# Mutating a minibinder against a Bacillales group-specific protein

The target was a group-specific protein from Bacillales, possibly a single domain of it.

Target sequence: MQNEEMDNIKIQIQKVMDLVYEKKNQREHKFLDTLLDKLKELSETVNTNSNIDELRKDSKLKGALRAYFDTNLVESYDEPLVIELDKLEVMLQQKTN

Starting binder sequence: SPNRPPWDPAVKDRLFKLLQKKGYTEETAKGVVAMAPLIPAPKKPPSDKEVERIVRLLERLYRFAGGELRKVQ

Predicted starting complex, target first:
């Protein structure tokens, strides 16, 4: 069902936001502030928009995981933030026909 | 950009072999493995499941850099 897919995206956004908050408790870093702002904006879009294809087309999270790897915040390739942000970006990928 | 230890060549070989098993051309498999320095290396030998997860991550990084995932046909 399409509303199950949107519900899963909402849940995944919250998981990533929780992990960003955990990192922010450890360190101040502009990347975390920027990522959190994008996640909050995405959460609002998901809550007010029922069209998943439009959501995927204009995702502001594209490249966020790649940018994270350029920071000194990354602890391992398989840390929770890497795993859950990767899942979120995959959920937001535009499907090709 | 952070300074990171180099990847163990044996682990890179396991990544390359999995990529070829997935059907990628040698050129694509080499290109995907070349993305490894962008991420932290495993601190201990990874399991087969972890190798599979690393390969998927490197595939995504390769595509983001403009690479094309080409399979043998």
């Amino acid at each position: 069902m399409q509303n199950e897919e949107m519900d899963n995206i909402k849940i995944q956004i919250q998981k990533v936001m929780d992990l960003v908050y955990e990192k922010k408790n450890q360190r101040e870093h502009k990347f975390l502030d920027t990522l959190l702002d994008k996640l909050k904006e995405l959460s609002e879009t998901v809550n007010t928009n029922s069209n998943i294809d439009e959501l995927r087309k204009d995702s502001k999270l594209k490249g966020a995981l790649r940018a994270y790897f350029d920071t000194n915040l990354v602890e391992s390739y398989d840390e929770p933030l890497v795993i859950e942000l990767d899942k979120l970006e995959v959920m937001l990928q535009q499907k090709t026909n | 950009s952070p300074n990171r230890p180099p990847w163990d060549p044996a682990v890179k070989d396991r990544l390359f072999k999995l990529l070829q098993k997935k059907g990628y051309t040698e050129e694509t498999a080499k290109g995907v493995v070349a993305m490894a320095p962008l991420i932290p290396a495993p601190k201990k030998p990874p399991s087969d499941k972890e190798v599979e997860r690393i390969v998927r991550l490197l595939e995504r990084l390769y595509r983001f850099a403009g690479g094309e995932l080409r399979k043998v046909q």

All structures and effects on binding described here are computed predictions, not measured results.

## 1. Pro2Ser and Asp48Glu

The Pro2Ser/Asp48Glu variant, set against the starting baseline, was predicted to be a much weaker binder. Pro2, in the binder's N-terminal loop, had rested against the target's Asp70 and Thr71, while Asp48 in helix 3 had no consistent partner. The variant could not be placed reliably on the target. Losing the rigid proline may have loosened the loop, but neither mutation was tested alone. Both were dropped.

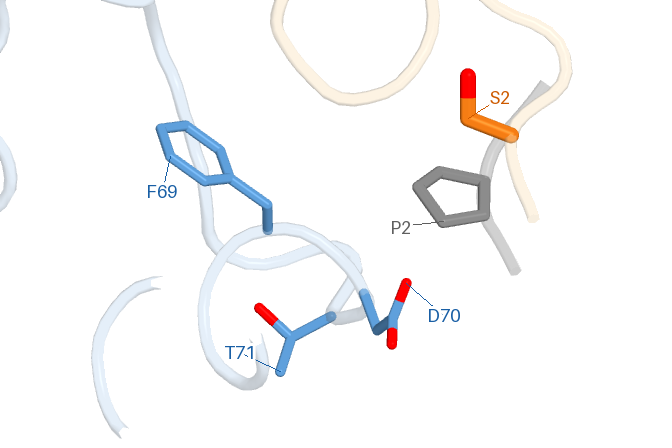
Pro2Ser overlaid on the earlier pose near target Phe69, Asp70 and Thr71, with the old side chain gray, the new one orange and target residues blue. The close-ups each come from a single predicted structure, whose polar contacts are dashed; the description keeps to bonds found in a majority of the models.

## 2. Arg53Gln and Leu57Ile

Per the model, Arg53Gln with Leu57Ile probably boosted affinity for the target. In binder helix 3, Arg53 had only grazed target Asp78, whereas Gln53 lay against target Tyr77 and Ile83 and hydrogen-bonded to Asp86. Ile57 kept leucine's contact with target Phe69 and added Leu65 and Tyr77.

The binder's Ile39 and Pro40 also engaged target Tyr77. Binder Pro2 lost its contacts, and Arg4 traded a hydrogen bond to the backbone of target Phe69 for a salt bridge with Asp70. A closer fit around the two aromatic rings may explain the gain. This variant became the baseline.

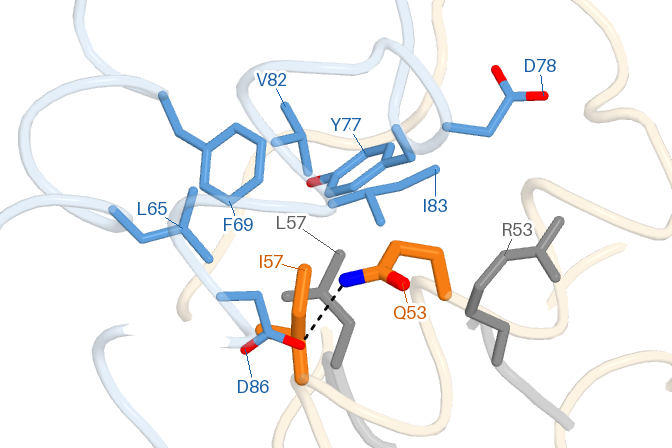
Arg53Gln and Leu57Ile with target Leu65, Phe69, Tyr77, Asp78, Ile83 and Asp86.

## 3. Lys49Gln and Glu50Asp

It would seem that Lys49Gln and Glu50Asp left predicted affinity far lower. Both original helix 3 residues had touched target Asp78, and Glu50 had also leaned on target Tyr77 and hydrogen-bonded to its backbone. No dependable binding position emerged for the variant. Aspartate keeps the negative charge but has less reach, so it may have missed that bond. The baseline stood.

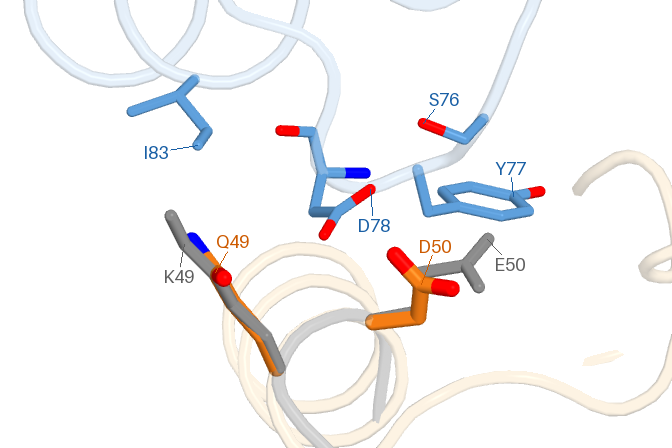
Lys49Gln and Glu50Asp overlaid on the earlier pose, beside target Tyr77 and Asp78.

## 4. Ser47Lys, Arg56Lys and Ile57Met

The Ser47Lys/Arg56Lys/Ile57Met variant was modelled as a much weaker binder than the baseline. Lys47, in a binder loop, gained a salt bridge with target Asp78, while Lys56 lost the one arginine had made with target Asp86. Met57 touched the same residues as isoleucine.

Elsewhere, binder Pro42, Gln53 and Arg60 lost hold of target Tyr77, Ile83 and Glu89, respectively, although new contacts formed with target Ser76 and Val90. Helix 3 may have sat less well, but no single mutation could be blamed. None was kept.

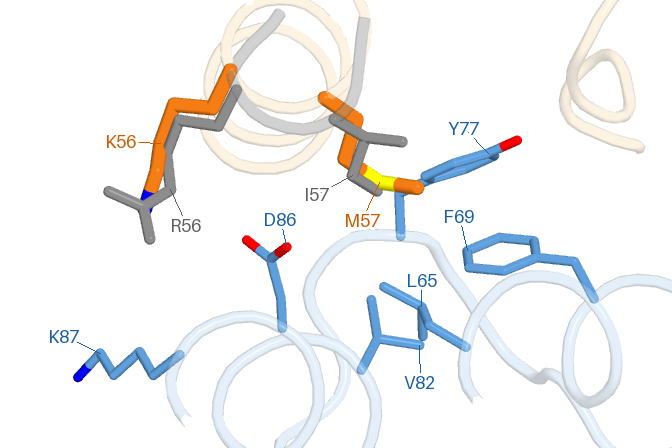
Arg56Lys and Ile57Met with target Leu65, Phe69, Tyr77 and Asp86.

## 5. Lys49Ser and Glu50Tyr

According to the model, Lys49Ser with Glu50Tyr probably lowered affinity sharply. The variant found no convincing place on the target. Serine may have been too short to replace lysine against target Asp78, and a bulky tyrosine may not have reproduced glutamate's bond to the backbone of target Tyr77. The pair was discarded.

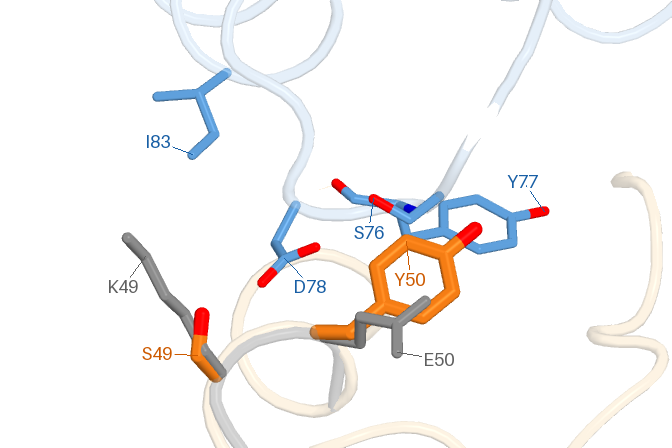
Lys49Ser and Glu50Tyr overlaid on the earlier pose, near target Ser76, Tyr77 and Asp78.

## 6. Lys49Tyr, Glu50Ala and Ile54Val

Lys49Tyr, Glu50Ala and Ile54Val together appeared to leave computed affinity far lower. The bound arrangement was again uncertain. Alanine removed a negative charge near target Asp78, but also the side chain that had bonded to the target backbone. Valine shortened a helix 3 residue that had rested on target Tyr77. Any relief of charge repulsion was apparently outweighed, and the baseline was unchanged.

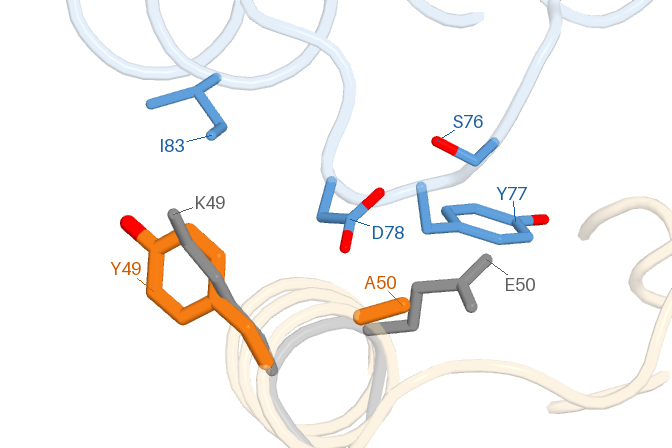
Lys49Tyr and Glu50Ala with target Ser76, Tyr77, Asp78 and Ile83.

## 7. Leu38Gln and Arg60Gly

Compared with the baseline, the Leu38Gln/Arg60Gly variant was expected to bind much more weakly. Position 38 in binder helix 2 only brushed target Arg66 with either side chain. Arg60 in helix 3 had formed salt bridges with target Asp86 and Glu89, and glycine offered no replacement. That loss, along with glycine's tendency to destabilize helices, was a plausible cause, though it was not isolated. Neither mutation was retained.

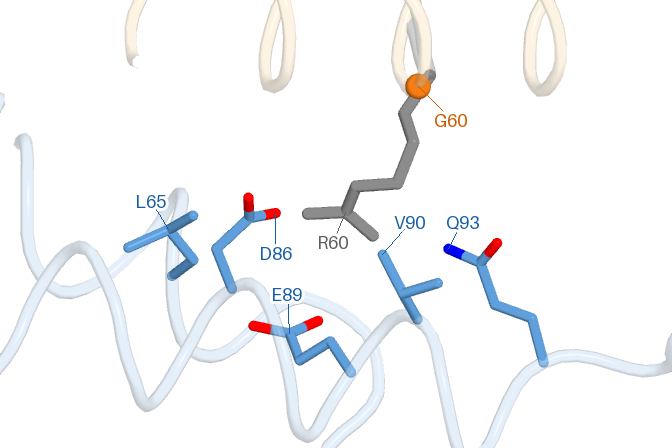
Arg60Gly with target Asp86, Glu89, Val90 and Gln93.

## 8. Leu38Trp and Gln53Arg

The model suggested that Leu38Trp with Gln53Arg probably reduced affinity. Despite its size, Trp38 still hardly reached target Arg66. Arg53 stayed against target Ile83, formed a salt bridge with Asp78 and bonded to the Tyr77 backbone, but gave up glutamine's bond to Asp86.

Meanwhile, binder Lys49 left target Asp78, and binder Glu50 lost its own bond to the Tyr77 backbone. The arginine may have competed with its neighbors for the same partners. The baseline remained in place.

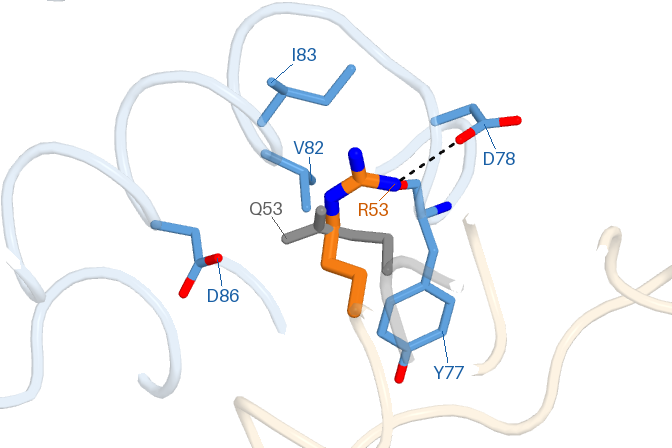
Gln53Arg with target Tyr77, Asp78, Ile83 and Asp86.

## 9. Phe64Glu and Glu68Lys

It would seem that Phe64Glu and Glu68Lys left predicted affinity higher. Neither binder position had a stable contact in the baseline. Glu64, in helix 3, now lay against target Gln93, despite the like charge of target Glu89 nearby. Lys68, in the following loop, hydrogen-bonded to target Asn97.

Binder Ile57 also gained contact with target Asp86, and binder Arg60 with Glu89 and Val90. The new side chains may have better suited the target's polar C-terminal end. Both were carried forward.

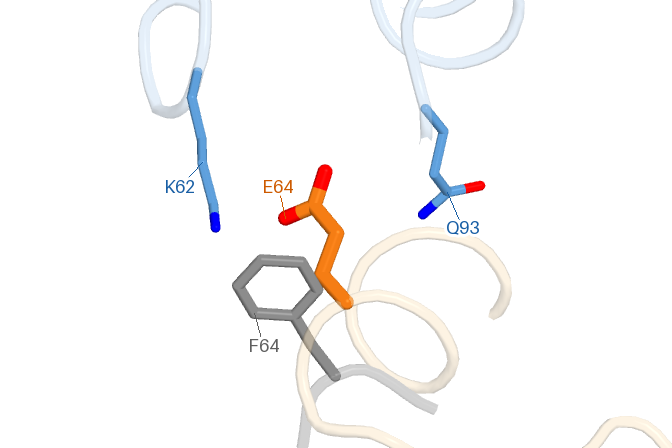
Phe64Glu with target Lys62 and Gln93.

## 10. Arg4Tyr and Ala41Pro

The Arg4Tyr/Ala41Pro variant, set against the baseline, was predicted to be a stronger binder. Tyr4 replaced the N-terminal loop's salt bridge to target Asp70 with a hydrogen bond, and binder Leu38 gained a backbone hydrogen bond with target Arg66. Position 41 had no lasting contact before or after, but proline may have stiffened the binder loop that presents Ile39 and Pro40. The two effects could not be separated, and both mutations entered the baseline.

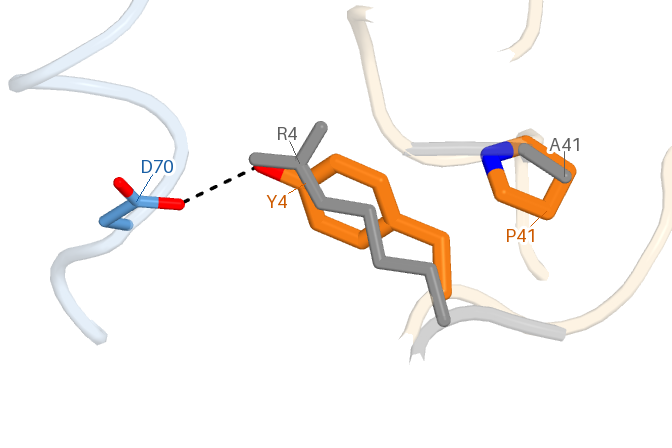
Arg4Tyr and Ala41Pro with target Asp70.

## 11. Ile54Tyr and Ile57Phe

Per the model, Ile54Tyr with Ile57Phe probably cut affinity by a large margin. Both binder isoleucines had sat against target Tyr77, with Ile57 also reaching Leu65, Phe69 and Asp86. The variant gave no trustworthy complex. Aromatic rings may simply have been too large for this closely fitted face of helix 3, and the isoleucines stayed.

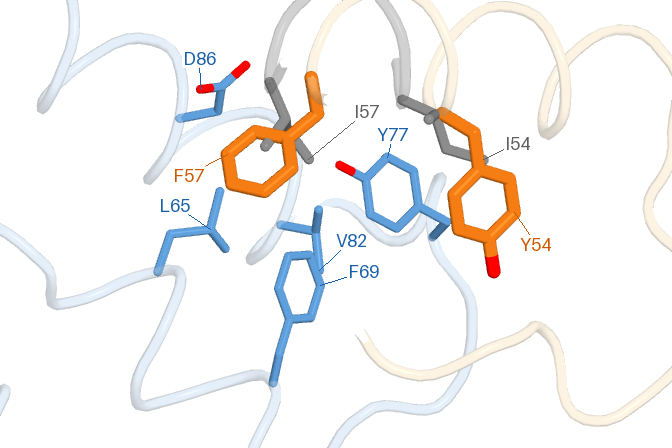
Ile54Tyr and Ile57Phe with target Leu65, Phe69, Tyr77 and Asp86.

## 12. Lys12Leu, Met35Arg and Arg56Leu

Lys12Leu, Met35Arg and Arg56Leu seemed to leave modelled affinity higher. Binder positions 12 in helix 1 and 35 in helix 2 made no regular target contact in either form. Leu56 only skimmed target Asp86, as arginine had by this round. The contacts did not explain the gain. All three mutations were carried forward.

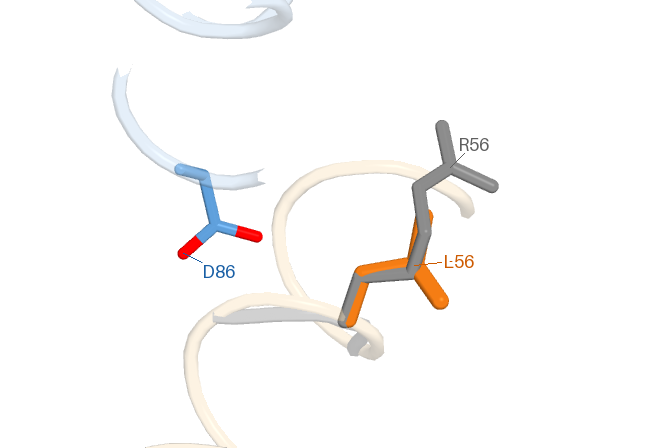
Arg56Leu with target Asp86.

## 13. Leu38Val and Ile39Ser

The Leu38Val/Ile39Ser variant was computed to be a far weaker binder than the baseline. The binder shifted on the target, and position 38 moved from target Arg66 to Phe69. Ser39 still touched target Phe69 and Tyr77, but binder Pro40 lost its hold on both, and Tyr4 lost its bond to target Asp70.

New contacts from binder Pro2, Trp7 and Arg35 apparently did not compensate. The larger hydrophobic side chains may have been needed to keep the loop in register, and the baseline kept them.

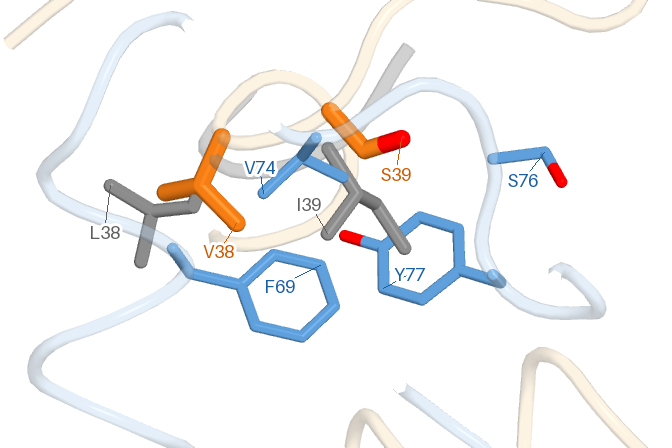
Leu38Val and Ile39Ser, with the old binder overlaid on the new pose, near target Phe69, Val74, Ser76 and Tyr77.

## 14. Arg60Lys and Arg63Met

According to the model, Arg60Lys with Arg63Met probably made little difference to affinity. Lys60 reproduced arginine's contacts, including the salt bridges with target Asp86 and Glu89. Met63, further along helix 3, lost a hydrogen bond to target Gln93 and scarcely touched it. This suggested that either positive side chain could serve at position 60, and that the bond from position 63 mattered little. The baseline was not replaced.

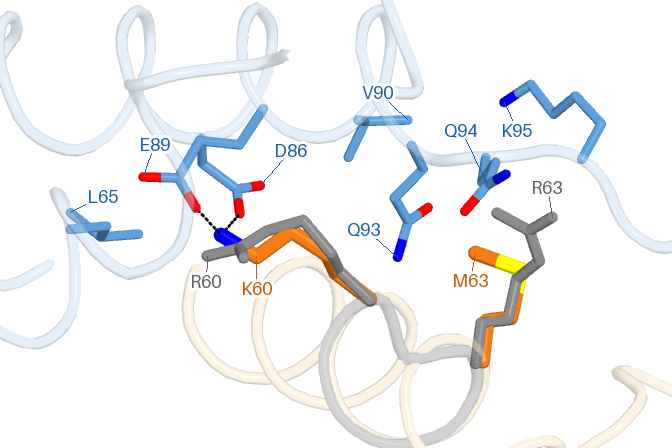
Arg60Lys and Arg63Met with target Asp86, Glu89, Val90 and Gln93.

## 15. Gln53Arg and Lys68Glu

It would seem that Gln53Arg and Lys68Glu left expected affinity much lower. Arg53 kept glutamine's contacts with target Tyr77 and Ile83 and added a salt bridge with Asp86, while Glu68 lost a glancing contact with target Thr96.

Binder Glu64 gained a hydrogen bond to target Gln93, but binder Leu38 and Arg60 lost their backbone hydrogen bonds, and Ile57 parted from target Asp86. As in round 8, a new salt bridge may have come at the expense of other contacts. Both reversions were dropped.

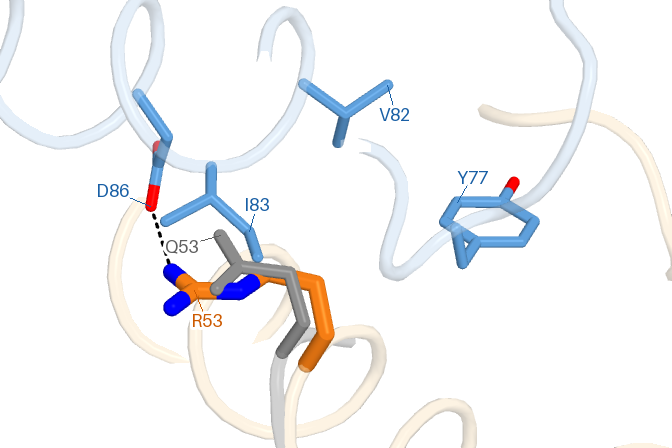
Gln53Arg with target Tyr77, Val82, Ile83 and Asp86.

## 16. Leu56His and Arg63Leu

Against the baseline, the Leu56His/Arg63Leu variant was predicted to bind more weakly. His56 gained a hydrogen bond to target Asp86, while Leu63 lost touch with target Gln93. Binder Leu38 also came away from target Arg66, and Ile57 from target Asp86. Since replacing Arg63 had been tolerated in round 14, these indirect losses may have mattered more. The pair was set aside.

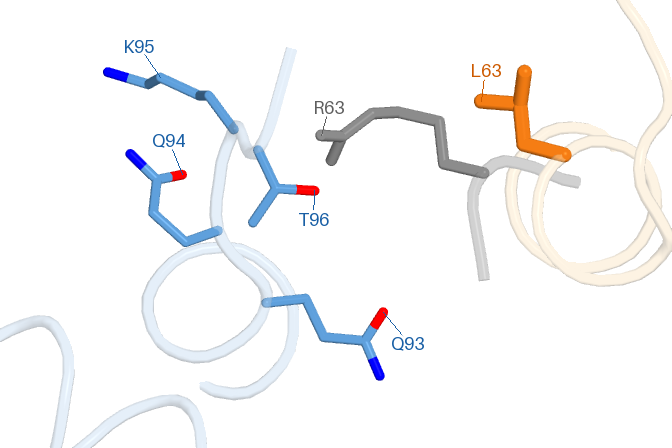
Arg63Leu with target Gln93, Gln94, Lys95 and Thr96.

## 17. Lys49His and Glu64Tyr

Per the model, Lys49His with Glu64Tyr probably lowered affinity. His49 added a hydrogen bond to target Asp78, and Tyr64 lay against target Gln93 with no charge to oppose Glu89. These favorable-looking changes did not account for the decline. The only bond lost was the backbone hydrogen bond between binder Leu38 and target Arg66. The baseline held.

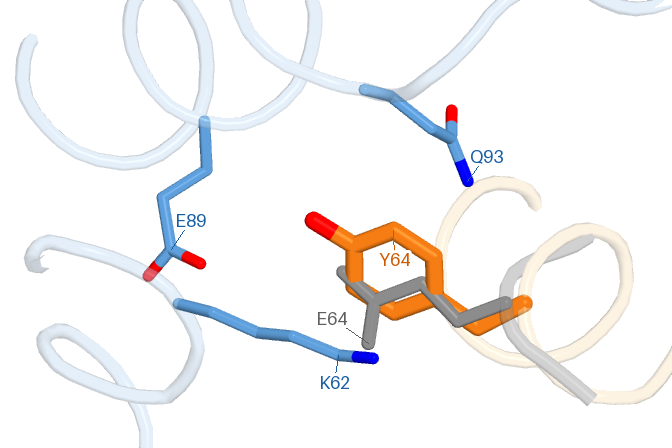
Glu64Tyr with target Lys62, Glu89 and Gln93.

## 18. Tyr4Lys and Ile54Tyr

Tyr4Lys and Ile54Tyr appeared to leave predicted affinity far lower. Binder Tyr4 had bonded to target Asp70 and Ile54 had rested on target Tyr77, but the variant could not be positioned with any certainty. As in round 11, tyrosine at position 54 may have crowded Tyr77, although it was never tested alone. Neither mutation was adopted.

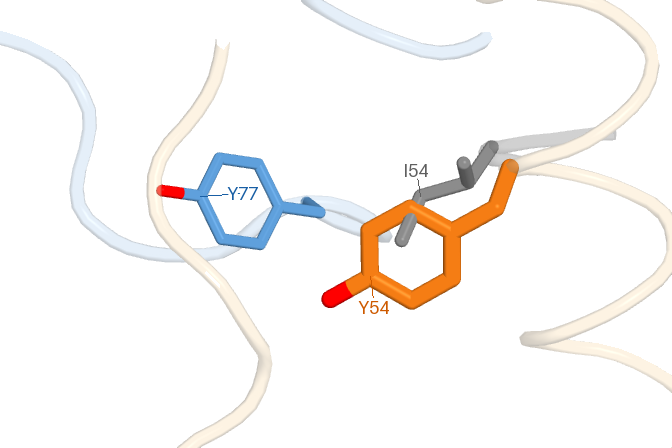
Ile54Tyr with target Tyr77.

## The resulting design

The best design was the baseline established in round 12, predicted to bind far more strongly than the start. It carried Arg4Tyr, Lys12Leu, Met35Arg, Ala41Pro, Arg53Gln, Arg56Leu, Leu57Ile, Phe64Glu and Glu68Lys, and its interface was modelled with confidence.

Final binder sequence: SPNYPPWDPAVLDRLFKLLQKKGYTEETAKGVVARAPLIPPPKKPPSDKEVEQIVLILERLYREAGGKLRKVQ

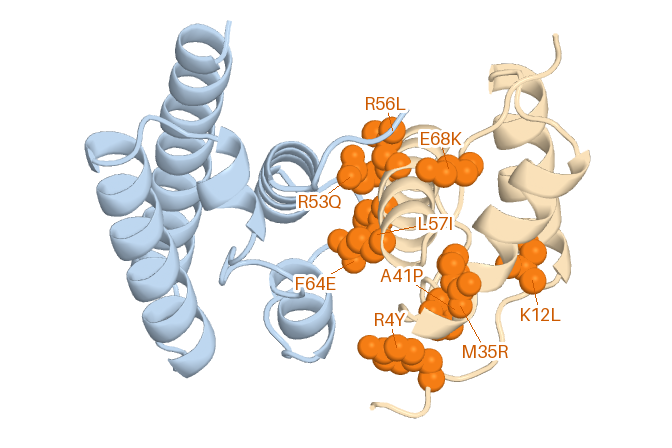
The whole final complex, with the target pale blue, the binder pale orange and side chains that differ from the start as orange spheres.

## What this target wants from a binder

Every round combined mutations, so preferences at single positions are inferences. The predictions favored aliphatic side chains around the target's Phe69 and Tyr77, supplied by Ile39 and Pro40 in the binder loop and Ile54 and Ile57 in helix 3. Beside them, they favored binder Gln53 against target Tyr77 and Ile83, Lys49 against target Asp78, and Glu50 reaching the Tyr77 backbone.

Further out, they favored arginine or lysine at binder position 60 to pair with target Asp86 and Glu89, leucine at 38 against target Arg66, and tyrosine at 4 bonding to target Asp70. Binder Glu64 and Lys68 were favored as a pair near the target's C-terminus.

The predictions went against variants with aromatic rings at binder positions 54 and 57, smaller residues at 38 and 39, replacements at 49 and 50, arginine at 53 or glycine at 60. An added salt bridge or hydrogen bond often came with lower predicted affinity when established contacts were lost elsewhere.